Nanobody variants against a DUF3303 domain-containing protein

The target is a DUF3303 domain-containing protein from the Terrabacteria group. Its site combines acidic loops with a largely hydrophobic patch of helix and strand residues.

Target sequence: MATYLVVHTPREEDGDEARPSSRVRALAERHGGEEARPRWIRAWSPDLHDERIFSLWEAVNADEILKTIASFGFLDTMDAHPVNVREWGPSDVLAVDPE

Starting nanobody: QVQLVESGGALVQPGGSLRLSCAASGFSISDNFMRWYRQAPGKEREWVATIDGRNGDTAYEDSVKGRFTISRDDARNTVYLQMNSLKPEDTAVYYCAKVRRRFGLKWQITSWGQGTQVTVSS

In silico complex, binder last:
């Protein structure tokens, strides 16, 4: 299992929808649990002027994520670019001997 | 229950001004994107303005930039649309909407109001 950051970019021709989308709820139900494959962990929406969505996944590979996203219809209106990532932060930096 | 109630629509002369209100209940406007849309007779609804309730950022459709201002009063849970320099082309029913970002959609409208009629004619 590897970790992926997925960048979702809307296409310019996308219109607004007047009713709730059940597809996102279905994605959360089927792929949000700890044992889901692939597993959707989290998503972020930037401020108003950045229309991208960022999501965090665990998966065997990027194709598994793309097939899942496509099966829920999300590639109809947005491009998706998975990036294999390794997480690190301040605690990882601070663990190195400062001497 | 989520409700959005628009008010303030009226008949005005070209060059006039109006302020529309959208009273929200059942949710906090400060946690949400809110939008104004309008629909002229025989036409599709079109986006007019957006406000990000979290940080106050705004965006406008090109034909209303400089004339319309979207704003909010968090204490009254109300969104406003100040419309200045009104033109006959602004004649429409104006709708307030609660919206969000989602996978597969640029914007999803989760609730609409009933609308308020704005008529600009001499």
């Amino acid at each position: 299992m590897a970790t992926y950051l997925v960048v979702h970019t809307p296409r310019e021709e996308d219109g607004d929808e007047a009713r709730p989308s059940s597809r996102v709820r279905a994605l959360a139900e089927r792929h949000g649990g700890e044992e889901a494959r692939p597993r959707w962990i989290r998503a972020w929406s930037p401020d108003l002027h950045d229309e991208r969505i960022f999501s965090l996944w665990e998966a065997v590979n990027a194709d598994e994520i793309l097939k899942t996203i496509a099966s829920f219809g999300f590639l109809d209106t947005m491009d998706a670019h998975p990036v294999n990532v390794r997480e690190w932060g301040p605690s990882d930096v601070l663990a190195v001997d400062p001497e | 229950q989520v409700q959005l109630v628009e008010s303030g629509g009226a008949l005005v002369q070209p060059g006039g001004s109006l302020r529309l209100s959208c009273a929200a209940s059942g949710f906090s406007i400060s946690d949400n994107f809110m939008r104004w849309y309008r629909q002229a007779p025989g036409k599709e609804r079109e986006w007019v303005a957006t406000i990000d309730g979290r940080n106050g950022d705004t965006a406008y459709e090109d034909s209303v930039k400089g004339r319309f201002t979207i704003s909010r009063d968090d204490a009254r849970n109300t969104v406003y649309l100040q419309m200045n320099s009104l033109k006959p082309e602004d004649t429409a029913v104006y709708y307030c909407a609660k919206v969000r970002r989602r996978f597969g959609l640029k914007w999803q409208i989760t609730s609409w109001g009933q609308g308020t009629q704005v008529t600009v004619s001499s």

Numbering runs sequentially along each chain, not by an antibody scheme. Every structure and outcome here comes from prediction, and none from an assay. Each step makes replacements in the incumbent, the best binder so far.

Step 1 is R102I+W107Y+Q108R, in CDR3. Arg102 touches target Val24, Gln108 touches target Pro20, and Trp107 lies against target Asp16 and Leu48, pairing backbones with Glu17. With these installed, the binder is predicted to be inferior. No reliable pose emerges, so contacts cannot explain the loss.

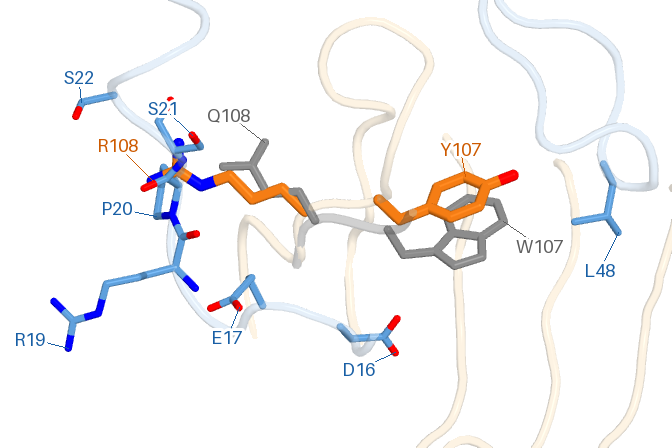
W107Y and Q108R on the earlier pose near target Asp16, Pro20 and Leu48, with old side chains gray, new ones orange and target residues blue. In every panel, a dashed line is a polar contact in that particular model; the description keeps to bonds found in a majority of the models.

Step 2 is Q108A+I109H. Gln108 rests on target Pro20, while Ile109 touches target Ala18 and pairs backbones with Glu17. If these are introduced, binding is expected to weaken. The pose is uncertain, but a shorter side chain and a more polar one may both pack less well.

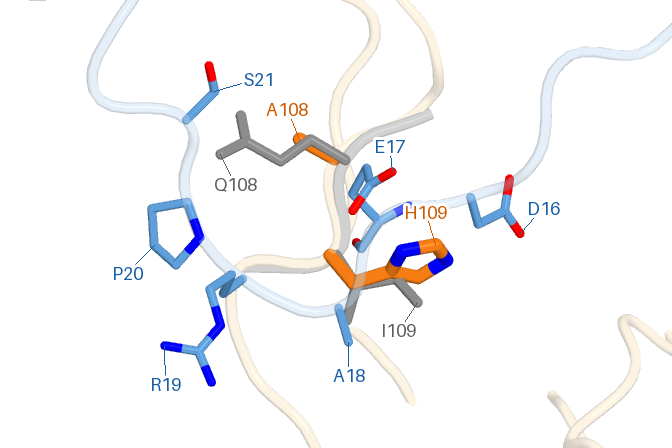
Q108A and I109H on the earlier pose near target Glu17, Ala18 and Pro20.

Step 3 is F33L+R101N. Phe33 in CDR1 touches target Leu48, and Arg101 in CDR3 hydrogen-bonds to the target backbone at Leu48 and Asp50. According to the structural model, the pair decreases binding. There is no dependable pose, though asparagine is plausibly too short to reach that backbone.

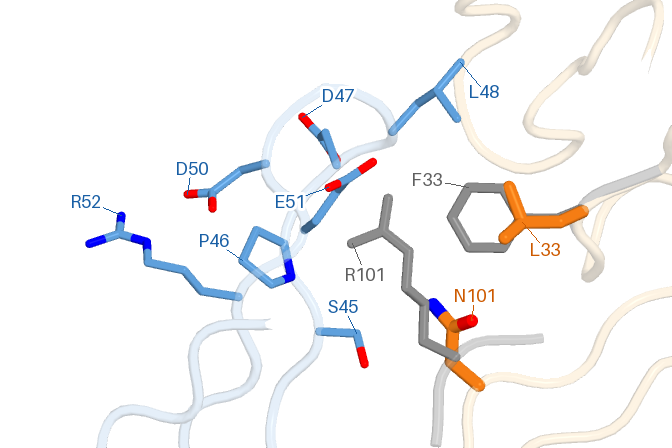
F33L and R101N on the earlier pose near target Leu48 and Asp50.

Step 4 is D52R+D57E, in CDR2. Both aspartates sit near the like-charged target Asp47, and Asp57 also touches target Leu48. According to the prediction, this variant binds worse than the incumbent. Reversing one charge might have eased repulsion, and without a settled pose the loss is unexplained.

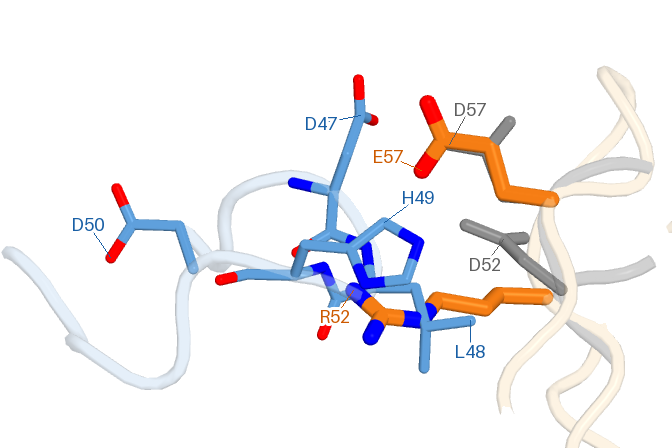
D52R and D57E on the earlier pose near target Asp47 and Leu48.

Step 5 is D57E+R101H+L105R. Asp57 and Arg101 meet the target's Leu48 loop, and Leu105 in CDR3 touches target Glu17. By the model's reckoning, the variant is a weaker binder. Its contacts are uncertain, but histidine may lack the reach of Arg101.

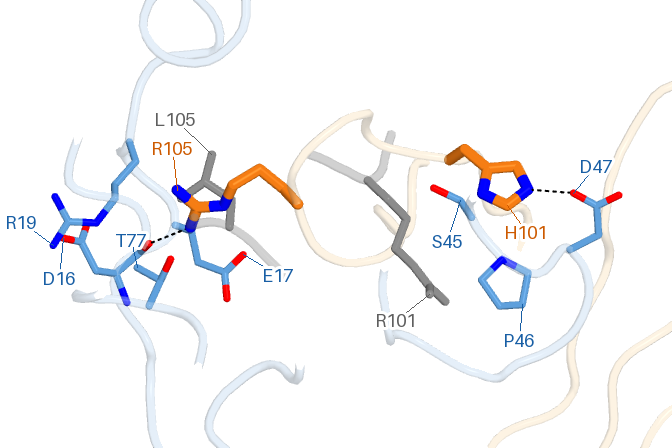
R101H and L105R near target Glu17, Ser45 and Asp47.

Step 6 is R101L+W107Y+I109V. Arg101 bonds to the target's Leu48 loop, while Trp107 and Ile109 pair with the backbone of target Glu17. When introduced, the replacements impair predicted binding. The binder cannot be placed reliably. One possible cause is that leucine's side chain donates no hydrogen bonds.

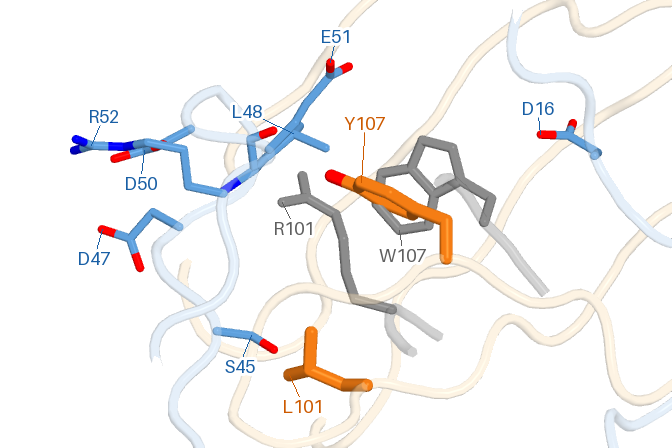
R101L and W107Y on the earlier pose near target Asp16, Leu48 and Asp50.

Step 7 is F33H+R35L+F103M. Phe33 touches target Leu48, and Arg35 in CDR1 forms a salt bridge with target Asp16. Phe103 in CDR3 nestles among target His8, Val24, Leu27, Trp40, Ile53, Ser55 and Phe74. With these installed, the model expects an inferior binder. No pose is trustworthy, and losing either the bridge or the buried ring could contribute.

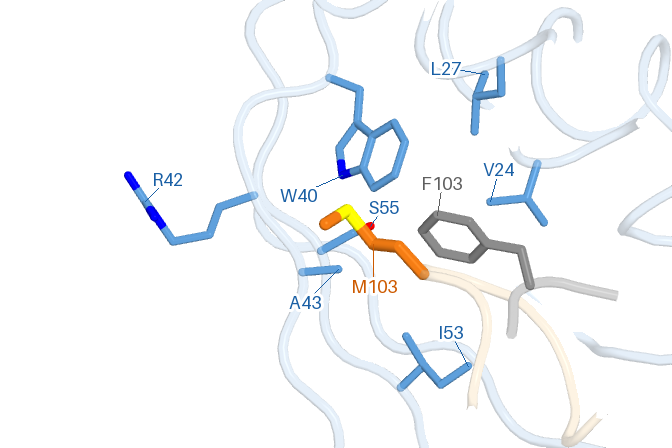
F103M on the earlier pose near target Leu27, Trp40 and Ile53.

Step 8 is F33W+G104W+I109F. Phe33 touches target Leu48, Gly104 makes a backbone hydrogen bond to target Thr77, and Ile109 touches target Ala18. If all three are enlarged, computed binding weakens. Crowding is a reasonable guess, though the geometry is unresolved.

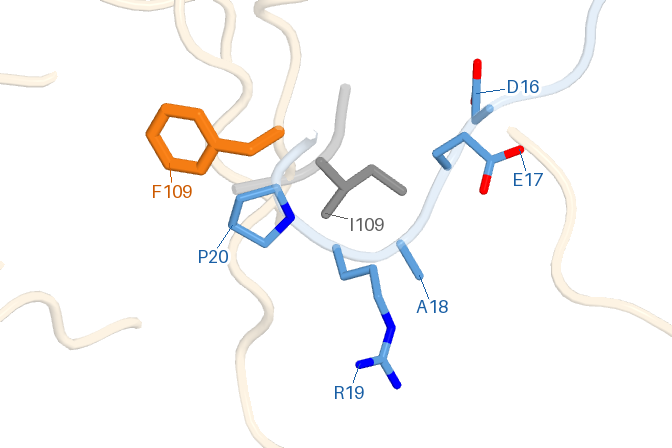
I109F on the earlier pose near target Glu17 and Ala18.

Step 9 is L105R+T110R, in CDR3. Leu105 touches target Glu17, and Thr110 has no lasting contact. According to the structural model, the pair increases binding, and this variant becomes the incumbent. Arg105 now meets target Gly15, and Arg110 meets target Pro20. Positive charge probably suits this acidic loop, although neither replacement is tested alone.

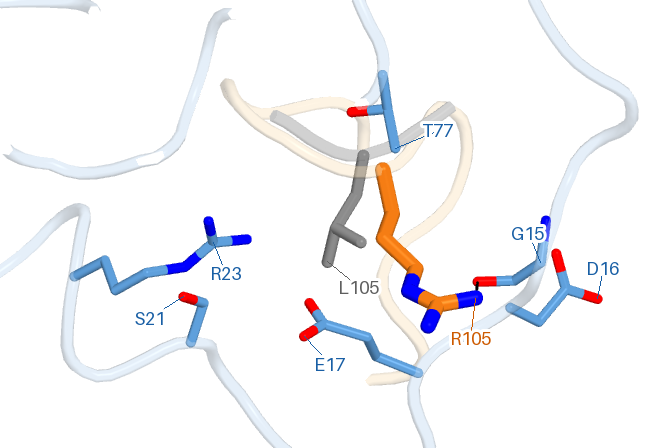
L105R near target Gly15, Asp16 and Glu17.

Step 10 is T58A+G104P. Thr58 in CDR2 grazes target Leu48 and His49, and Gly104 bonds through its backbone to target Thr77. According to the prediction, the variant binds far worse than the incumbent. No clear pose results. Proline lacks an amide hydrogen and restricts the backbone, so it may distort CDR3 beside Phe103.

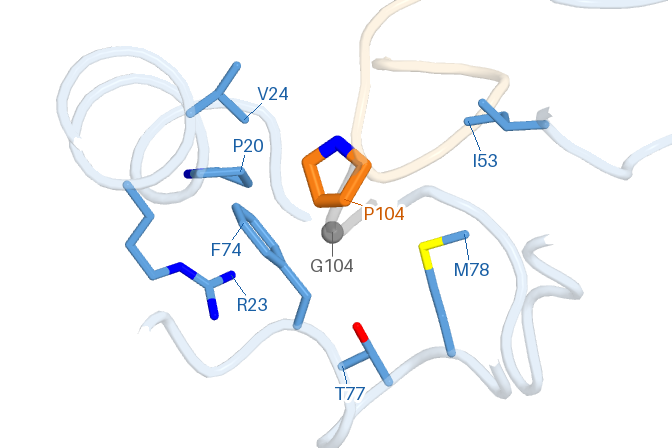
G104P near target Phe74, Thr77 and Met78.

Step 11 is R105G+W107H. Arg105 touches target Gly15, and Trp107 links target Glu17 and Leu48. By the model's reckoning, this is a much weaker binder. The new contacts are unknown, but losing a charge and a broad ring could loosen the hold on both loops.

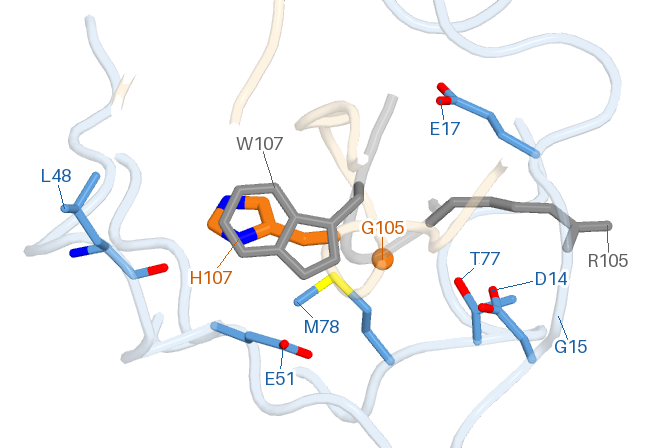
R105G and W107H near target Gly15, Glu17 and Leu48.

Step 12 is N55R+R105N. Asn55 in CDR2 brushes target Asp47, and Arg105 rests on target Gly15. When introduced, the pair impairs modelled binding. The placement is unreliable. Net charge is unchanged, which suggests that where a charge sits matters.

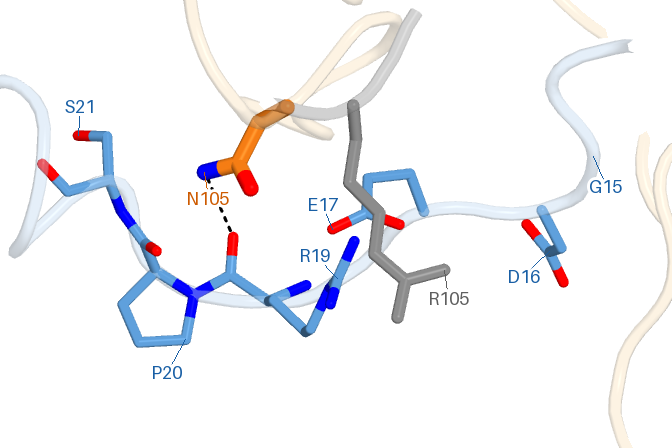
R105N near target Gly15, Asp16 and Glu17.

Step 13 is R101F+F103M+K106R. Arg101 bonds to target Ser45, Leu48 and Asp50, Phe103 fills the hydrophobic patch, and Lys106 touches target Asp14. With these installed, the binder is predicted to be far inferior. No firm pose emerges, perhaps because a polar anchor and a nonpolar one are disturbed together.

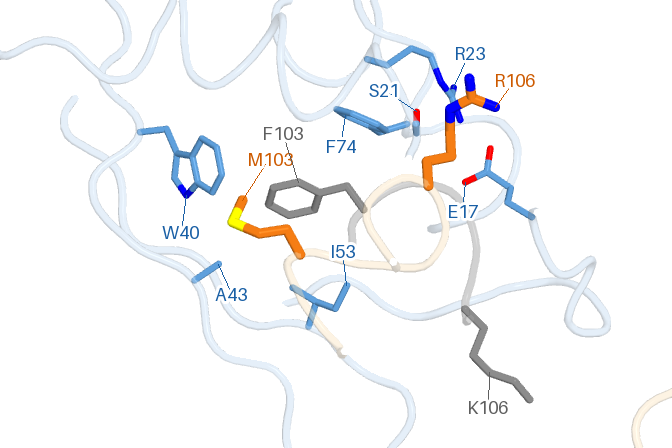
F103M and K106R on the earlier pose near target Glu17, Trp40 and Phe74.

Step 14 is A59L+W107R. Ala59 in CDR2 and Trp107 both lie against target Leu48. If these are introduced, binding is expected to weaken sharply. The geometry is uncertain, but extra bulk and a charge may fit poorly around that leucine.

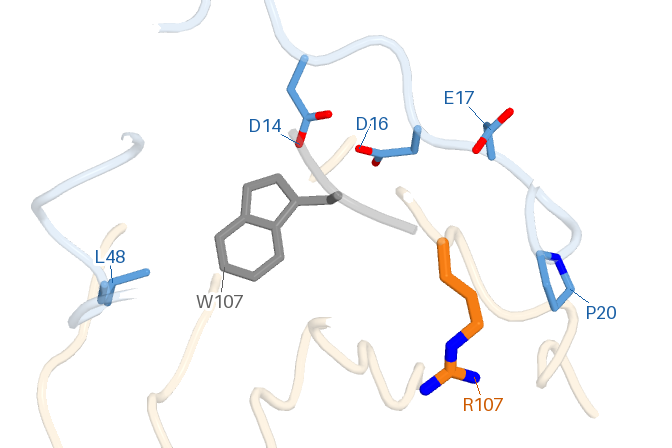
W107R on the earlier pose near target Asp16, Glu17 and Leu48.

Step 15 is T58S+R110N. Thr58 grazes target Leu48 and His49, and Arg110 rests on target Pro20. According to the structural model, the pair increases binding, and both carry forward. Ser58 still only grazes its neighbors, and Asn110 just reaches target Pro20. Elsewhere, Arg105 gains a salt bridge and Lys106 a backbone hydrogen bond, both with target Asp14, so the benefit may be indirect.

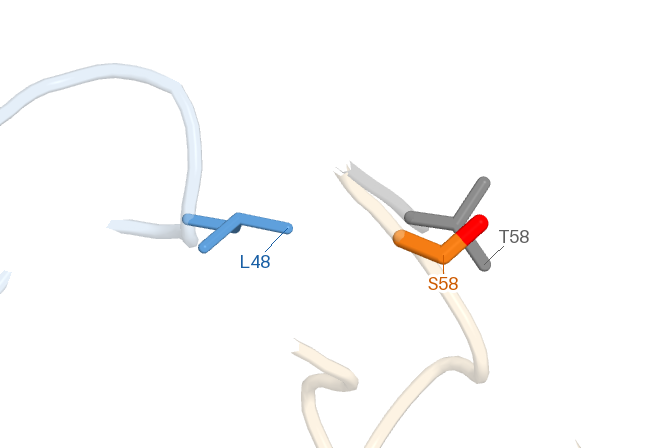
T58S near target Leu48.

Step 16 is S58T+V99A+R100E. Ser58 lightly touches target Leu48 and His49, while Val99 and Arg100 in CDR3 make no consistent contact. According to the prediction, the variant binds better, and it becomes the incumbent. Contacts at the replaced positions are unchanged. Arg101 trades packing on target Ser45 for a backbone hydrogen bond, Gln108 takes over from Ile109 in packing against target Glu17, and Arg102 eases off target Val24. CDR3 may settle differently, but the contacts offer no clear explanation.

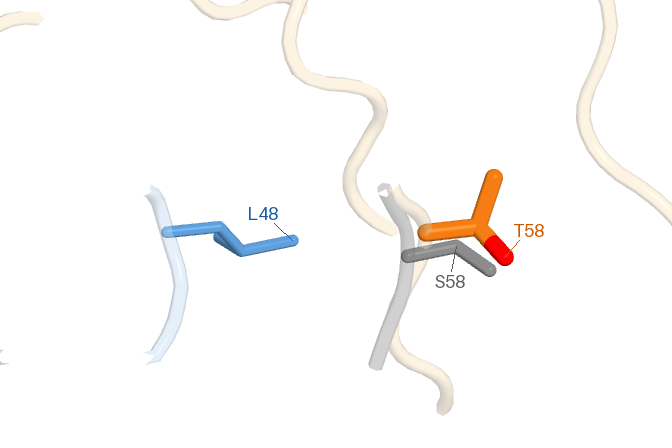
S58T near target Leu48.

Step 17 is R101Y+R102M. Arg101 bonds to target Ser45, Leu48 and Asp50, while Arg102 skims target Val24, Ser45 and Ile53. By the model's reckoning, the variant is a far weaker binder. It has no reliable pose. Tyrosine probably cannot reproduce arginine's hydrogen bonds, and two positive charges also disappear.

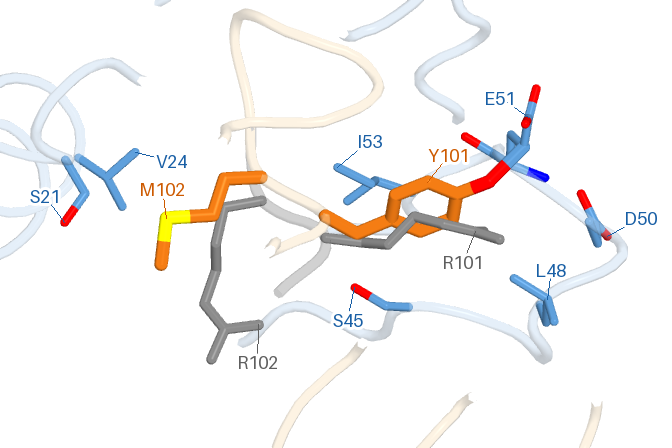
R101Y and R102M near target Val24, Ser45 and Asp50.

Step 18 is R101K+K106H. Arg101 holds the target's Leu48 loop, and Lys106 touches target Pro10 and forms a salt bridge with target Glu51. When introduced, the pair impairs predicted binding. Lys101 bonds to target Ser45, Pro46, Asp47 and Asp50 but leaves Leu48, while His106 moves to target Phe74 without the salt bridge. Some contacts form elsewhere, but binder Tyr37 loses its hydrogen bond to target Asp16, and binder Arg54 its bridge to target Asp47. These losses plausibly outweigh the gains.

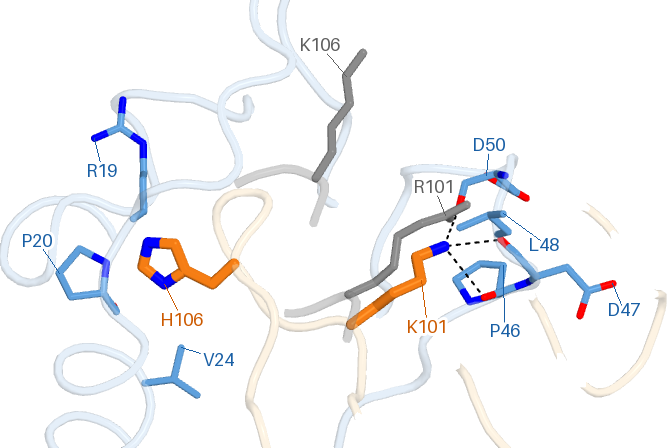
R101K and K106H near target Pro46, Asp47, Leu48 and Asp50.

The best design comes from step 16 and differs from the start by V99A+R100E+L105R+T110N. It is predicted to bind far better than the start, with moderate confidence in its interface.

Final sequence: QVQLVESGGALVQPGGSLRLSCAASGFSISDNFMRWYRQAPGKEREWVATIDGRNGDTAYEDSVKGRFTISRDDARNTVYLQMNSLKPEDTAVYYCAKAERRFGRKWQINSWGQGTQVTVSS

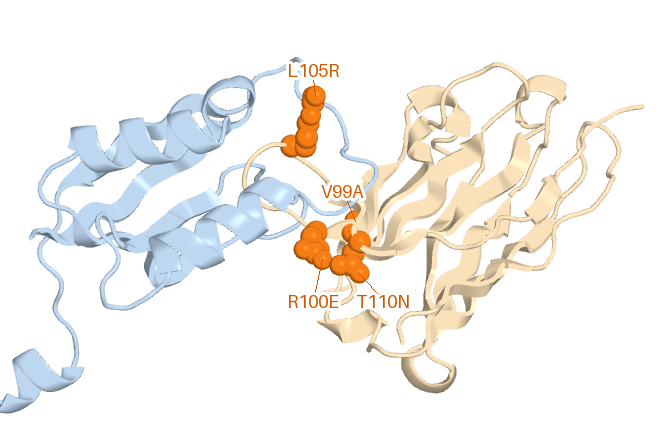
The final complex, with the target pale blue, the binder pale orange and side chains that differ from the start as orange spheres.

The predictions favor an interface carried by CDR3, although replacements always come in groups and individual roles remain inferences. Phe103 supplies an aromatic ring for the hydrophobic patch, with a small, flexible Gly104 beside it. Arg101 donates hydrogen bonds to the target's Leu48 loop, and Phe33 and Trp107 set aromatic faces against that leucine. Trp107 and the aliphatic Ile109 pair with the backbone of target Glu17.

They also favor well-placed positive charge: Arg35 at target Asp16, Arg54 at target Asp47, Arg105 at target Asp14 and Glu17, and Lys106 at target Glu51. More charge is not always better, since the best design has glutamate at 100 and asparagine at 110, where earlier incumbents have arginine. The combinations to avoid are those that replace Arg101, shrink Phe103 or Trp107, or put bulk or proline at binder position 104.